Q: Which part of the target does this binder cover?

A: The target is a MarR family transcriptional regulator, and the binder is a nanobody. Its modelled footprint is mostly helical and rich in charged and polar side chains, with a few greasy spots between them. No laboratory measurement informs what follows: the structures and the binding outcomes are all computational predictions.

Q: Here are the two starting sequences, each numbered straight along its chain.
Target: MSIILKRIYEEPPRLGGHRILIDRVWPRGISKEDADLEEWMKDITPSPSLRKWFNHDPEKFEKFKQAYKDELHQNEEKQKKLRELKEMAENERVVLLYGAKDEKHNHAVVLKEVLDDM
Starting nanobody: EVQLVESGGGLVQTGGSLRLSCTASGSILSFFLMGWYRQVPGTQYELVAGIYVSGITIYEDSVKGRFTISRDNAKNTLYLQMNSLKPEDTGMYYCAGEYPSSDDSSWGQGTQVTVSS

The predicted pose of the binder on its target:
């Protein structure tokens, strides 16, 4: 099926599918009722050390991508979550929700790239 | 659990060099990421340099070009070569490794680096 990215602060109509939040920290100003998540998947997110180092810096994005891909391929919990997301996507849309303002230089872009190559 | 012990800290003049070592009680390939962290008084820990099992390295901006992280897998030792040291590099330096499981890490007890004017 398909895996799409949506910024959780945007106001698009909900089109269905598995709604998965891929941020480590809960999005400010959004209730759990409004988020309507199937899962808050913290374990797939970049390590705290990598996230702090990256600090949303576009100039670091290429190295961040390499490092996060290494985490996704080597970390046992991240590998388990990747397989779960692929299985969910077999029958229905998966919506990966994220909060970052930079829609091009964030971890969700990297995660989708990895999932698409699987 | 793999034990980590740092060494190589000390007092050095501005512009000087130090090489930190971190010796592991087992294989450093047990970690998917190893790194050097520092804490200056009154601050949080910050990642100075990291090396992934794949060989990818990352560096804090303030040390890039001056510090080099490396490892010797046969000796189970992680290194930090610190050149062109500045007073702001002063702090307690810790070696740490993250296991493939999401919640496990090993930390050393730290080695002091002091850079005088």
């Amino acid at each position: 099926m398909s895996i799409i990215l949506k910024r959780i602060y945007e106001e698009p109509p909900r089109l269905g599918g598995h709604r998965i939040l891929i941020d480590r920290v809960w999005p400010r100003g959004i209730s759990k009722e409004d988020a309507d998540l199937e899962e808050w998947m913290k374990d797939i997110t970049p390590s705290p050390s990598l996230r702090k180092w990256f600090n949303h810096d576009p100039e670091k994005f290429e190295k961040f991508k390499q490092a996060y891909k290494d985490e996704l391929h080597q970390n046992e919990e991240k590998q388990k979550k990747l397989r779960e997301l692929k299985e969910m996507a077999e029958n229905e849309r998966v919506v990966l929700l994220y909060g970052a303002k930079d829609e091009k230089h964030n971890h969700a872009v990297v995660l989708k790239e990895v999932l698409d190559d699987m | 659990e793999v034990q980590l012990v740092e060494s190589g800290g000390g007092l050095v003049q501005t512009g000087g060099s130090l090489r930190l070592s971190c010796t592991a009680s087992g294989s450093i390939l047990s970690f998917f990421l190893m790194g050097w962290y520092r804490q200056v008084p009154g601050t949080q820990y910050e990642l100075v340099a990291g090396i992934y099992v794949s060989g990818i390295t990352i560096y804090e901006d303030s040390v890039k070009g001056r510090f080099t992280i490396s490892r010797d897998n046969a000796k189970n030792t992680l290194y930090l070569q610190m050149n062109s040291l500045k007073p702001e590099d002063t702090g307690m330096y810790y070696c740490a490794g993250e296991y493939p499981s999401s919640d496990d890490s090993s930390w050393g007890q730290g080695t002091q680096v002091t850079v005088s004017s």
Where do they meet?

A: In the model, the nanobody's second loop does most of the work. Y52 lies against the target's A67, D70 and E71 and hydrogen-bonds to E71, while I58 sits on W53 and K63. F32 in the first loop touches E71, and P100 in the third reaches N75 and E76. The starting design is the first incumbent.

Q: Take the mutation Y52R. The tyrosine has that contact with A67, D70 and E71, plus the hydrogen bond. Does arginine bind better or worse than the incumbent?

A: Far worse, by prediction, so the incumbent stays. R52 has no reliably modelled position, so its contacts can't explain the drop. Perhaps a positive charge near two acids doesn't make up for the lost aromatic ring.

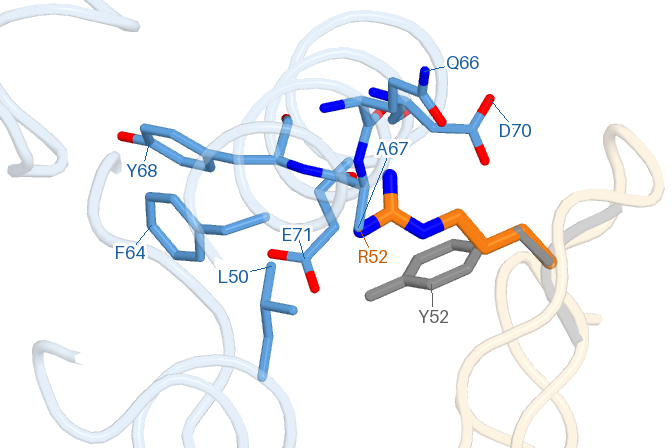
Y52R laid onto the earlier design's pose, with old side chain gray, new one orange and target residues blue, including A67, D70 and E71. The close-ups each come from a single predicted structure, whose polar contacts are dashed; only those that persist from model to model count as bonds in the text.

Q: Next is V53A. The binder's V53 rests on the target's Q74. Would alanine be worth keeping for binding purposes?

A: Not especially; predicted binding barely changes, and V53 stays. A53 makes only slight contact with the target's D70. The valine is small to begin with, so trimming it probably costs little.

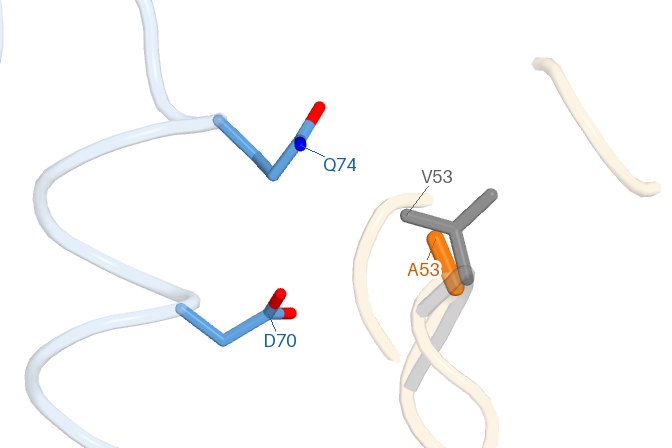
V53A, shown beside the target's D70 and Q74.

Q: What about Y59F? Y59 hydrogen-bonds to the target's W53 through its backbone. Is the phenylalanine variant a poorer binder than the incumbent?

A: No, it is predicted to be equivalent, and the incumbent is unchanged. F59 keeps the same backbone bond, which suggests that the tyrosine's hydroxyl contributes little here.

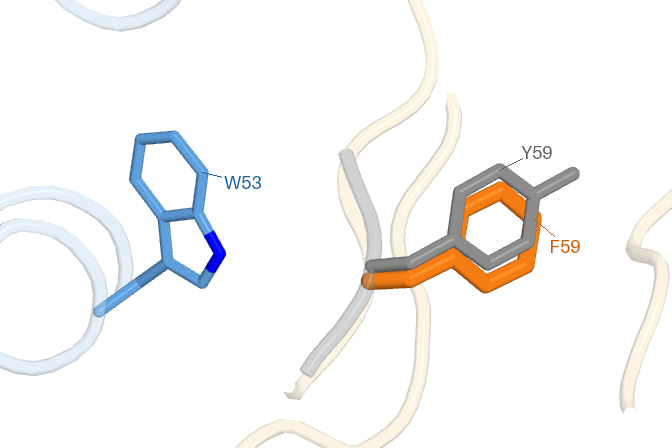
Y59F, shown beside the target's W53.

Q: Suppose someone swaps in I58M, where the isoleucine sits against the target's W53 and K63. Is that an upgrade?

A: No, it is a predicted downgrade, and I58 remains. M58 can't be placed with confidence, so the model gives no contact-based reason. Methionine is greasy too, so greasiness alone doesn't seem to be enough.

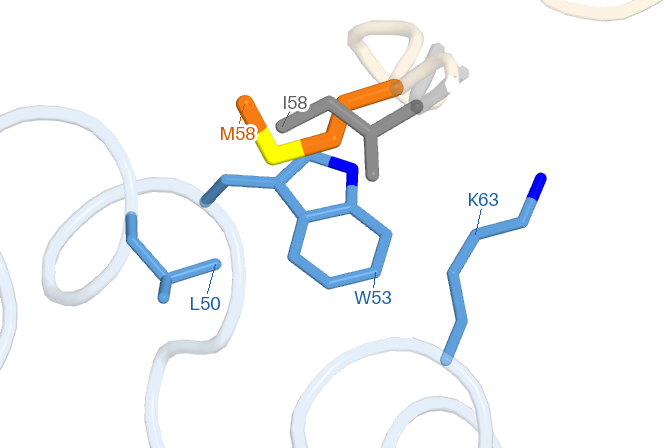
I58M, shown with the target's L50, W53 and K63.

Q: Back to position 52 with Y52H. Histidine is a smaller ring than the tyrosine that contacts A67, D70 and E71. Better or worse?

A: Worse, according to the prediction, so the tyrosine stays. H52 still touches the target's A67 and E71 and still bonds to E71, but it loses D70. The whole pose shifts: F32 gains N75 and K78, while I58 loses K63 and Y59 loses its backbone bond to W53. The smaller ring may fill this spot less well.

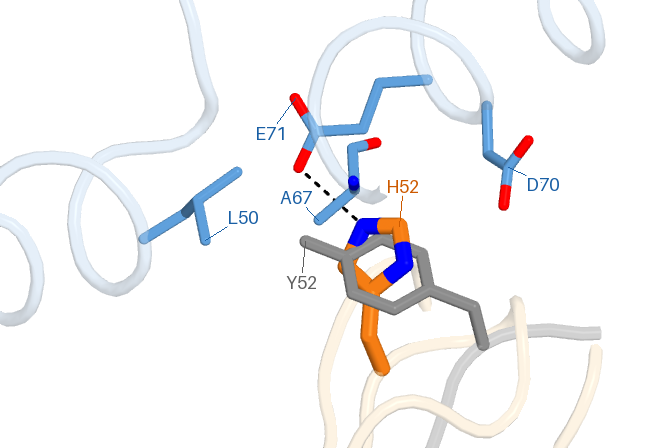
Y52H, shown with the target's L50, A67, D70 and E71.

Q: Now F32Y in the first loop, where the phenylalanine lies on the target's E71. Is it worth keeping?

A: Yes, predicted binding improves, and F32Y joins the incumbent. Y32 touches Q74 and N75 as well as E71. A ring with a polar hydroxyl plausibly suits these polar neighbours better than a purely greasy one.

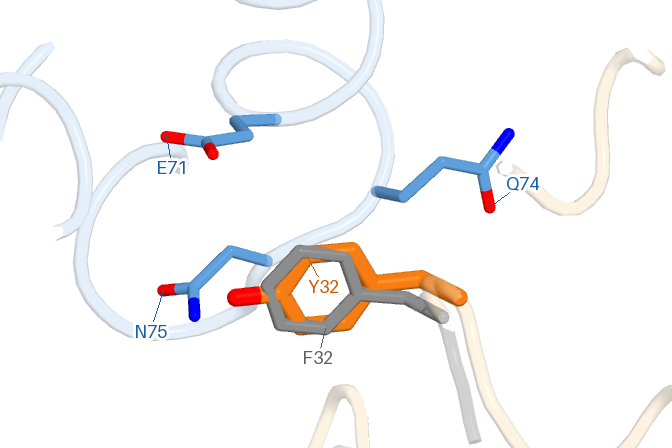
F32Y, shown with the target's E71, Q74 and N75.

Q: Next, I58L. The isoleucine still contacts W53 and K63 on the target. Is the leucine variant a poorer binder than the incumbent?

A: No, it is predicted to be a better one, so L58 is carried forward. It touches the same two residues, and the binder's I56 now also reaches D70. The contact list doesn't really explain the gain; a slightly different fit of a similar-sized side chain is one possibility.

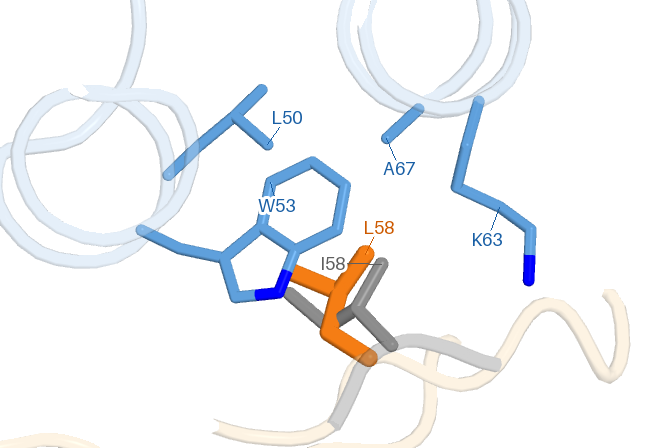
I58L, shown with the target's L50, W53, K63 and A67.

Q: S101T is in the third loop, where the serine has no steady contact with the target. Would threonine be an upgrade?

A: It's more of a wash in the prediction, and S101 stays. T101 does lie against the target's E76, but that added contact brings no visible benefit.

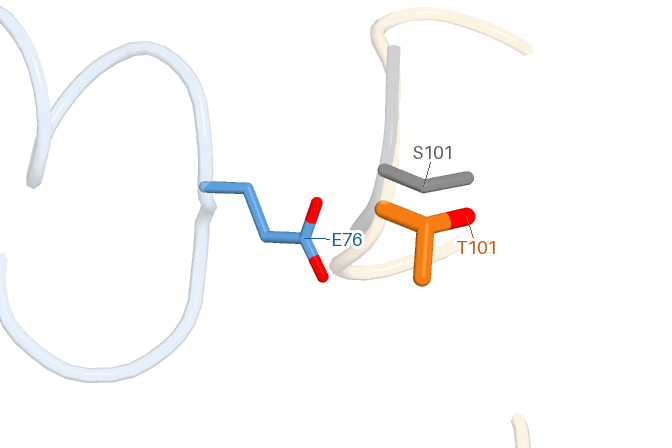
S101T, shown beside the target's E76.

Q: Then I56V. In the incumbent, I56 touches the target's Q66, A67 and D70. Does valine bind better or worse?

A: Neither; it's about the same by prediction, and the isoleucine stays. V56 keeps only Q66, as might be expected of a shorter side chain, so the contacts with A67 and D70 seem to matter little.

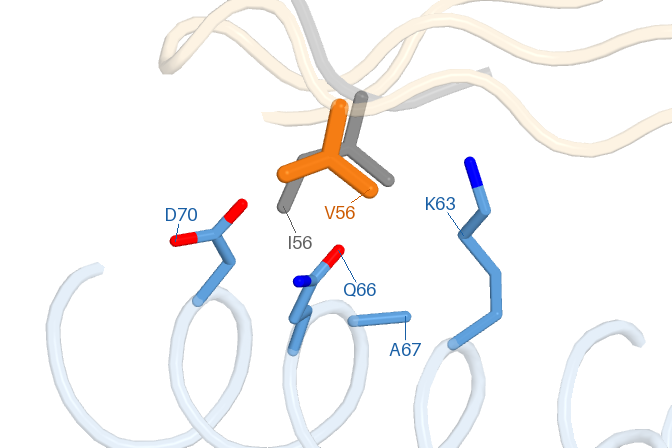
I56V, shown with the target's K63, Q66, A67 and D70.

Q: Y52W puts a larger aromatic in place of the tyrosine on A67, D70 and E71. Is it worth keeping?

A: No, predicted binding declines, and Y52 is retained. W52 reaches the target's L50 and still hydrogen-bonds to E71, but it no longer lies against E71. Its extra bulk may suit this spot less well than tyrosine.

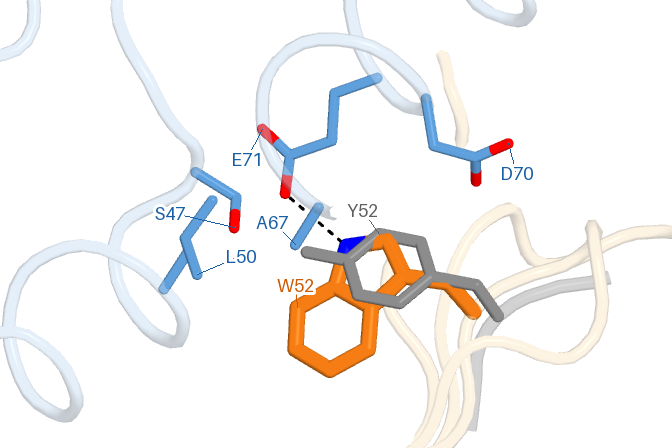
Y52W, shown with the target's S47, L50, A67, D70 and E71.

Q: This trial pairs two mutations, Y52F and L58F. Y52 has its usual contacts and its bond to E71, and L58 covers W53 and K63. Is the double variant a poorer binder?

A: Yes, a far poorer one by prediction, so neither change is kept. Neither phenylalanine has a dependable modelled position. F52 can't offer the hydroxyl that tyrosine has, which may hurt, but the pair doesn't show how the blame divides.

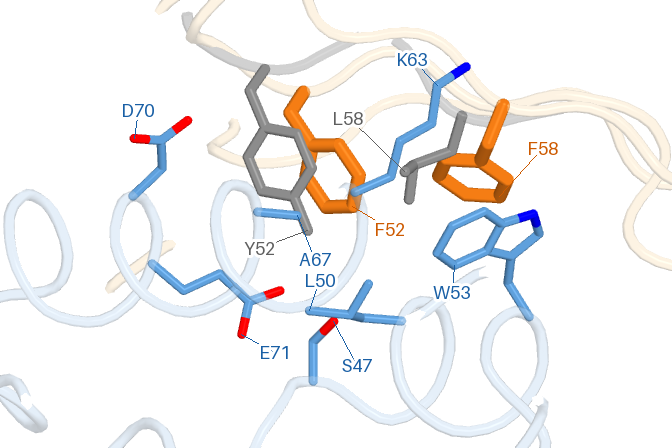
Y52F and L58F, shown with target residues including W53, K63, A67, D70 and E71.

Q: Another pair: L33I and S54D. L33 only grazes the target's S47, while S54 hydrogen-bonds to D70. Would the two together be an upgrade?

A: No, they are predicted to be a large downgrade, and both are dropped. I33 now touches S49, and D54 trades D70 for contact and a hydrogen bond with Q74. The binder's E98 also gains P48 and a bond to the backbone of S49, while L58 loses K63. Placing a negative charge near the acidic D70 is a likely problem, though the trial can't separate it from L33I.

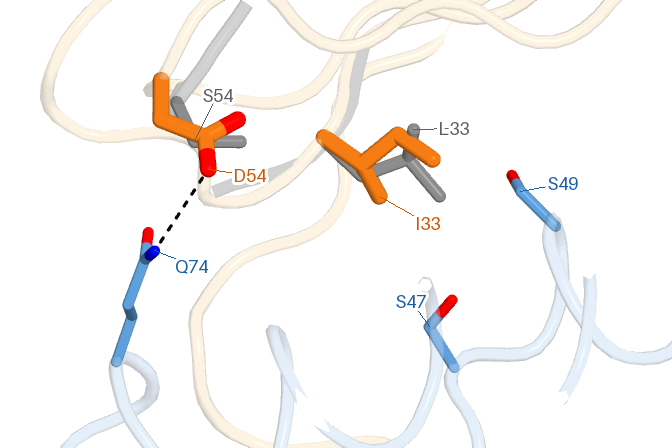
S54D and L33I, with the old binder laid onto the new pose, beside the target's S47, S49 and Q74.

Q: Y59H revisits the residue whose backbone bonds to the target's W53. Does histidine bind better or worse than the incumbent?

A: About the same, the prediction says, so Y59 stays. H59 keeps the backbone bond, and I56 loses its contact with D70 without apparent harm. The side chain at 59 again seems to matter little.

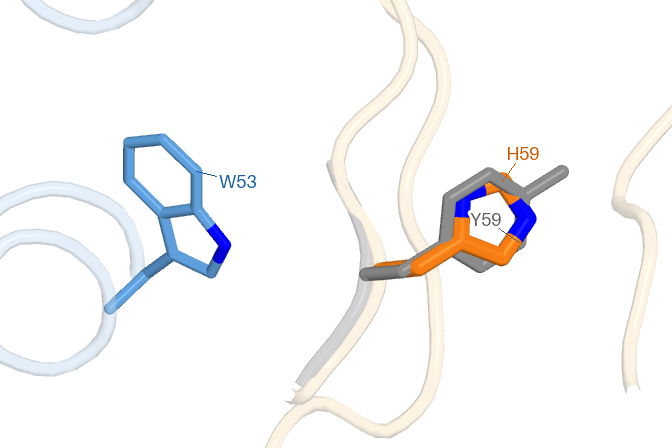
Y59H, shown beside the target's W53.

Q: Here E98L and D103N come together. E98 brushes the target's S47 and S49, and D103 has no steady contact. Is the pair worth keeping?

A: Yes, predicted binding improves, and both mutations enter the incumbent. L98 still only brushes S47, while N103 hydrogen-bonds to the target's D43. Removing negative charge near an acidic residue could help at 103, but the credit can't be split between the two.

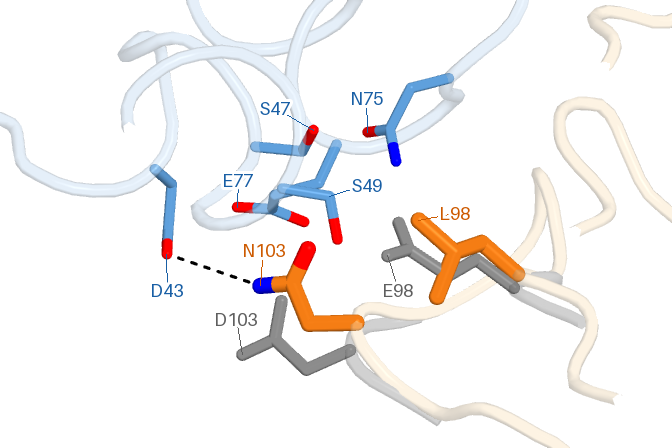
D103N and E98L, shown with the target's D43, S47, S49, N75 and E77.

Q: P100R replaces a proline that pairs backbone to backbone with the target's E76. Is the arginine variant a poorer binder?

A: No, it is predicted to be far better, and it becomes the incumbent. R100 keeps the E76 pairing and adds a hydrogen bond to Q74 and a backbone bond to N75. Nearby, Y99 also bonds to N75 through its backbone, and N103 touches E77. A long, positively charged side chain plausibly suits this polar, acidic stretch.

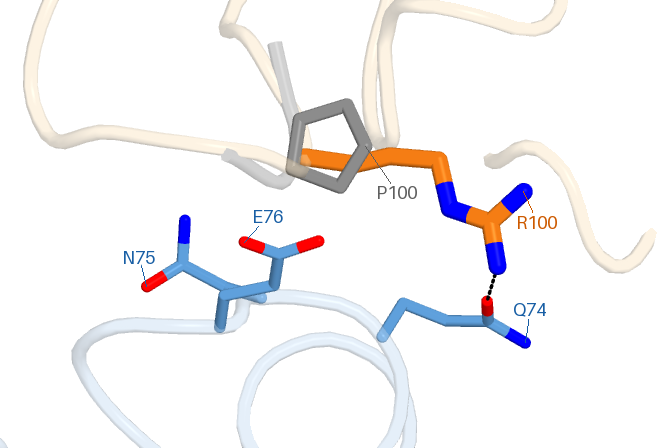
P100R, shown with the target's Q74, N75 and E76.

Q: What if Y59R is swapped in, again where the backbone bonds to W53? Would that be an upgrade?

A: More of a wash, by prediction, and Y59 remains. R59 keeps the backbone bond, and the added charge gains no recorded contact of its own.

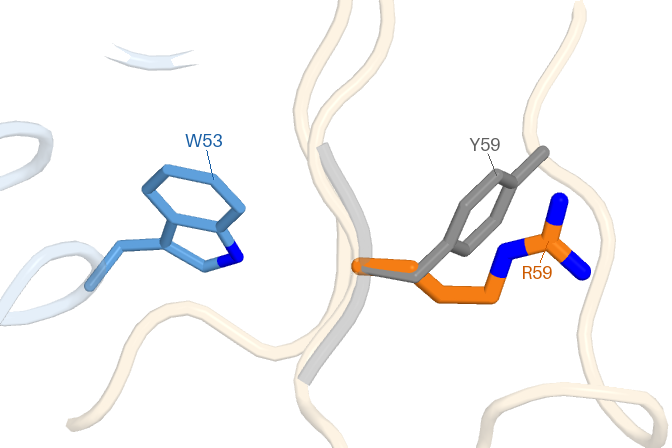
Y59R, shown beside the target's W53.

Q: And L58F by itself, with the leucine on the target's W53 and K63? Better or worse?

A: Worse, the prediction says, so the leucine stays. F58 touches S49 and W53 but loses K63, and Y37 no longer rests on S49. The bulkier ring probably fits this site less well.

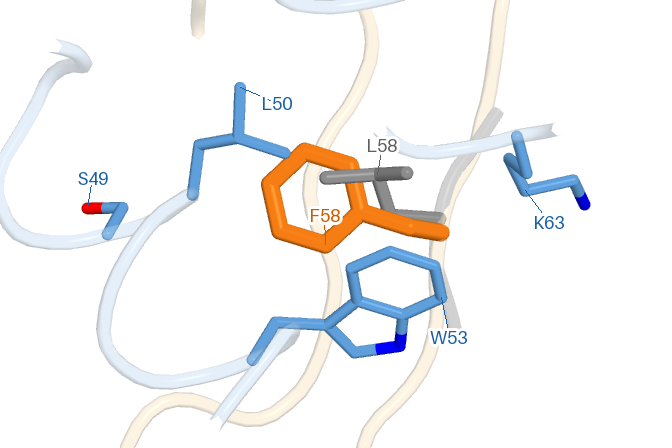
L58F, shown with the target's S49, L50, W53 and K63.

Q: Which design stands at the end?

A: The incumbent with F32Y, I58L, E98L, D103N and P100R, which is predicted to bind far better than the starting design.
Final nanobody: EVQLVESGGGLVQTGGSLRLSCTASGSILSFYLMGWYRQVPGTQYELVAGIYVSGITLYEDSVKGRFTISRDNAKNTLYLQMNSLKPEDTGMYYCAGLYRSSNDSSWGQGTQVTVSS

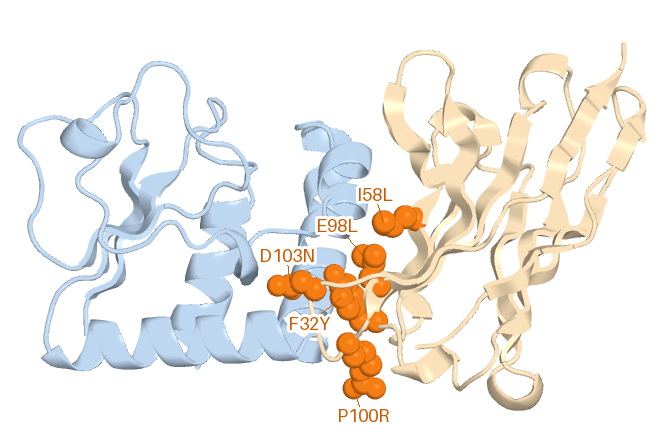
The whole final complex, with the target pale blue, the binder pale orange and the side chains that differ from the start as orange spheres.

Q: So what does this target want from a binder?

A: The predictions favor tyrosine at 52, against A67, D70 and E71. Arginine, histidine and tryptophan all fare worse there, and phenylalanine fails in a pair that leaves its own share unclear. At 58 they favor leucine over W53 and K63: isoleucine is weaker, and methionine and phenylalanine each lower binding when tried alone. At 32, tyrosine is preferred to phenylalanine beside E71, Q74 and N75.

In the third loop, arginine at 100 brings the largest predicted gain, next to Q74, N75 and E76. Asparagine at 103, near D43 and E77, looks favorable, but it was tested only alongside E98L. Position 59 works through its backbone and tolerates phenylalanine, histidine or arginine, while the small trims at 53 and 56 change little.

The main thing to avoid is probably added negative charge facing the target's acidic residues, with the caution that S54D was tested only with L33I. Positive charge isn't a cure-all either: arginine is predicted to help greatly at 100, do nothing at 59 and do serious harm at 52.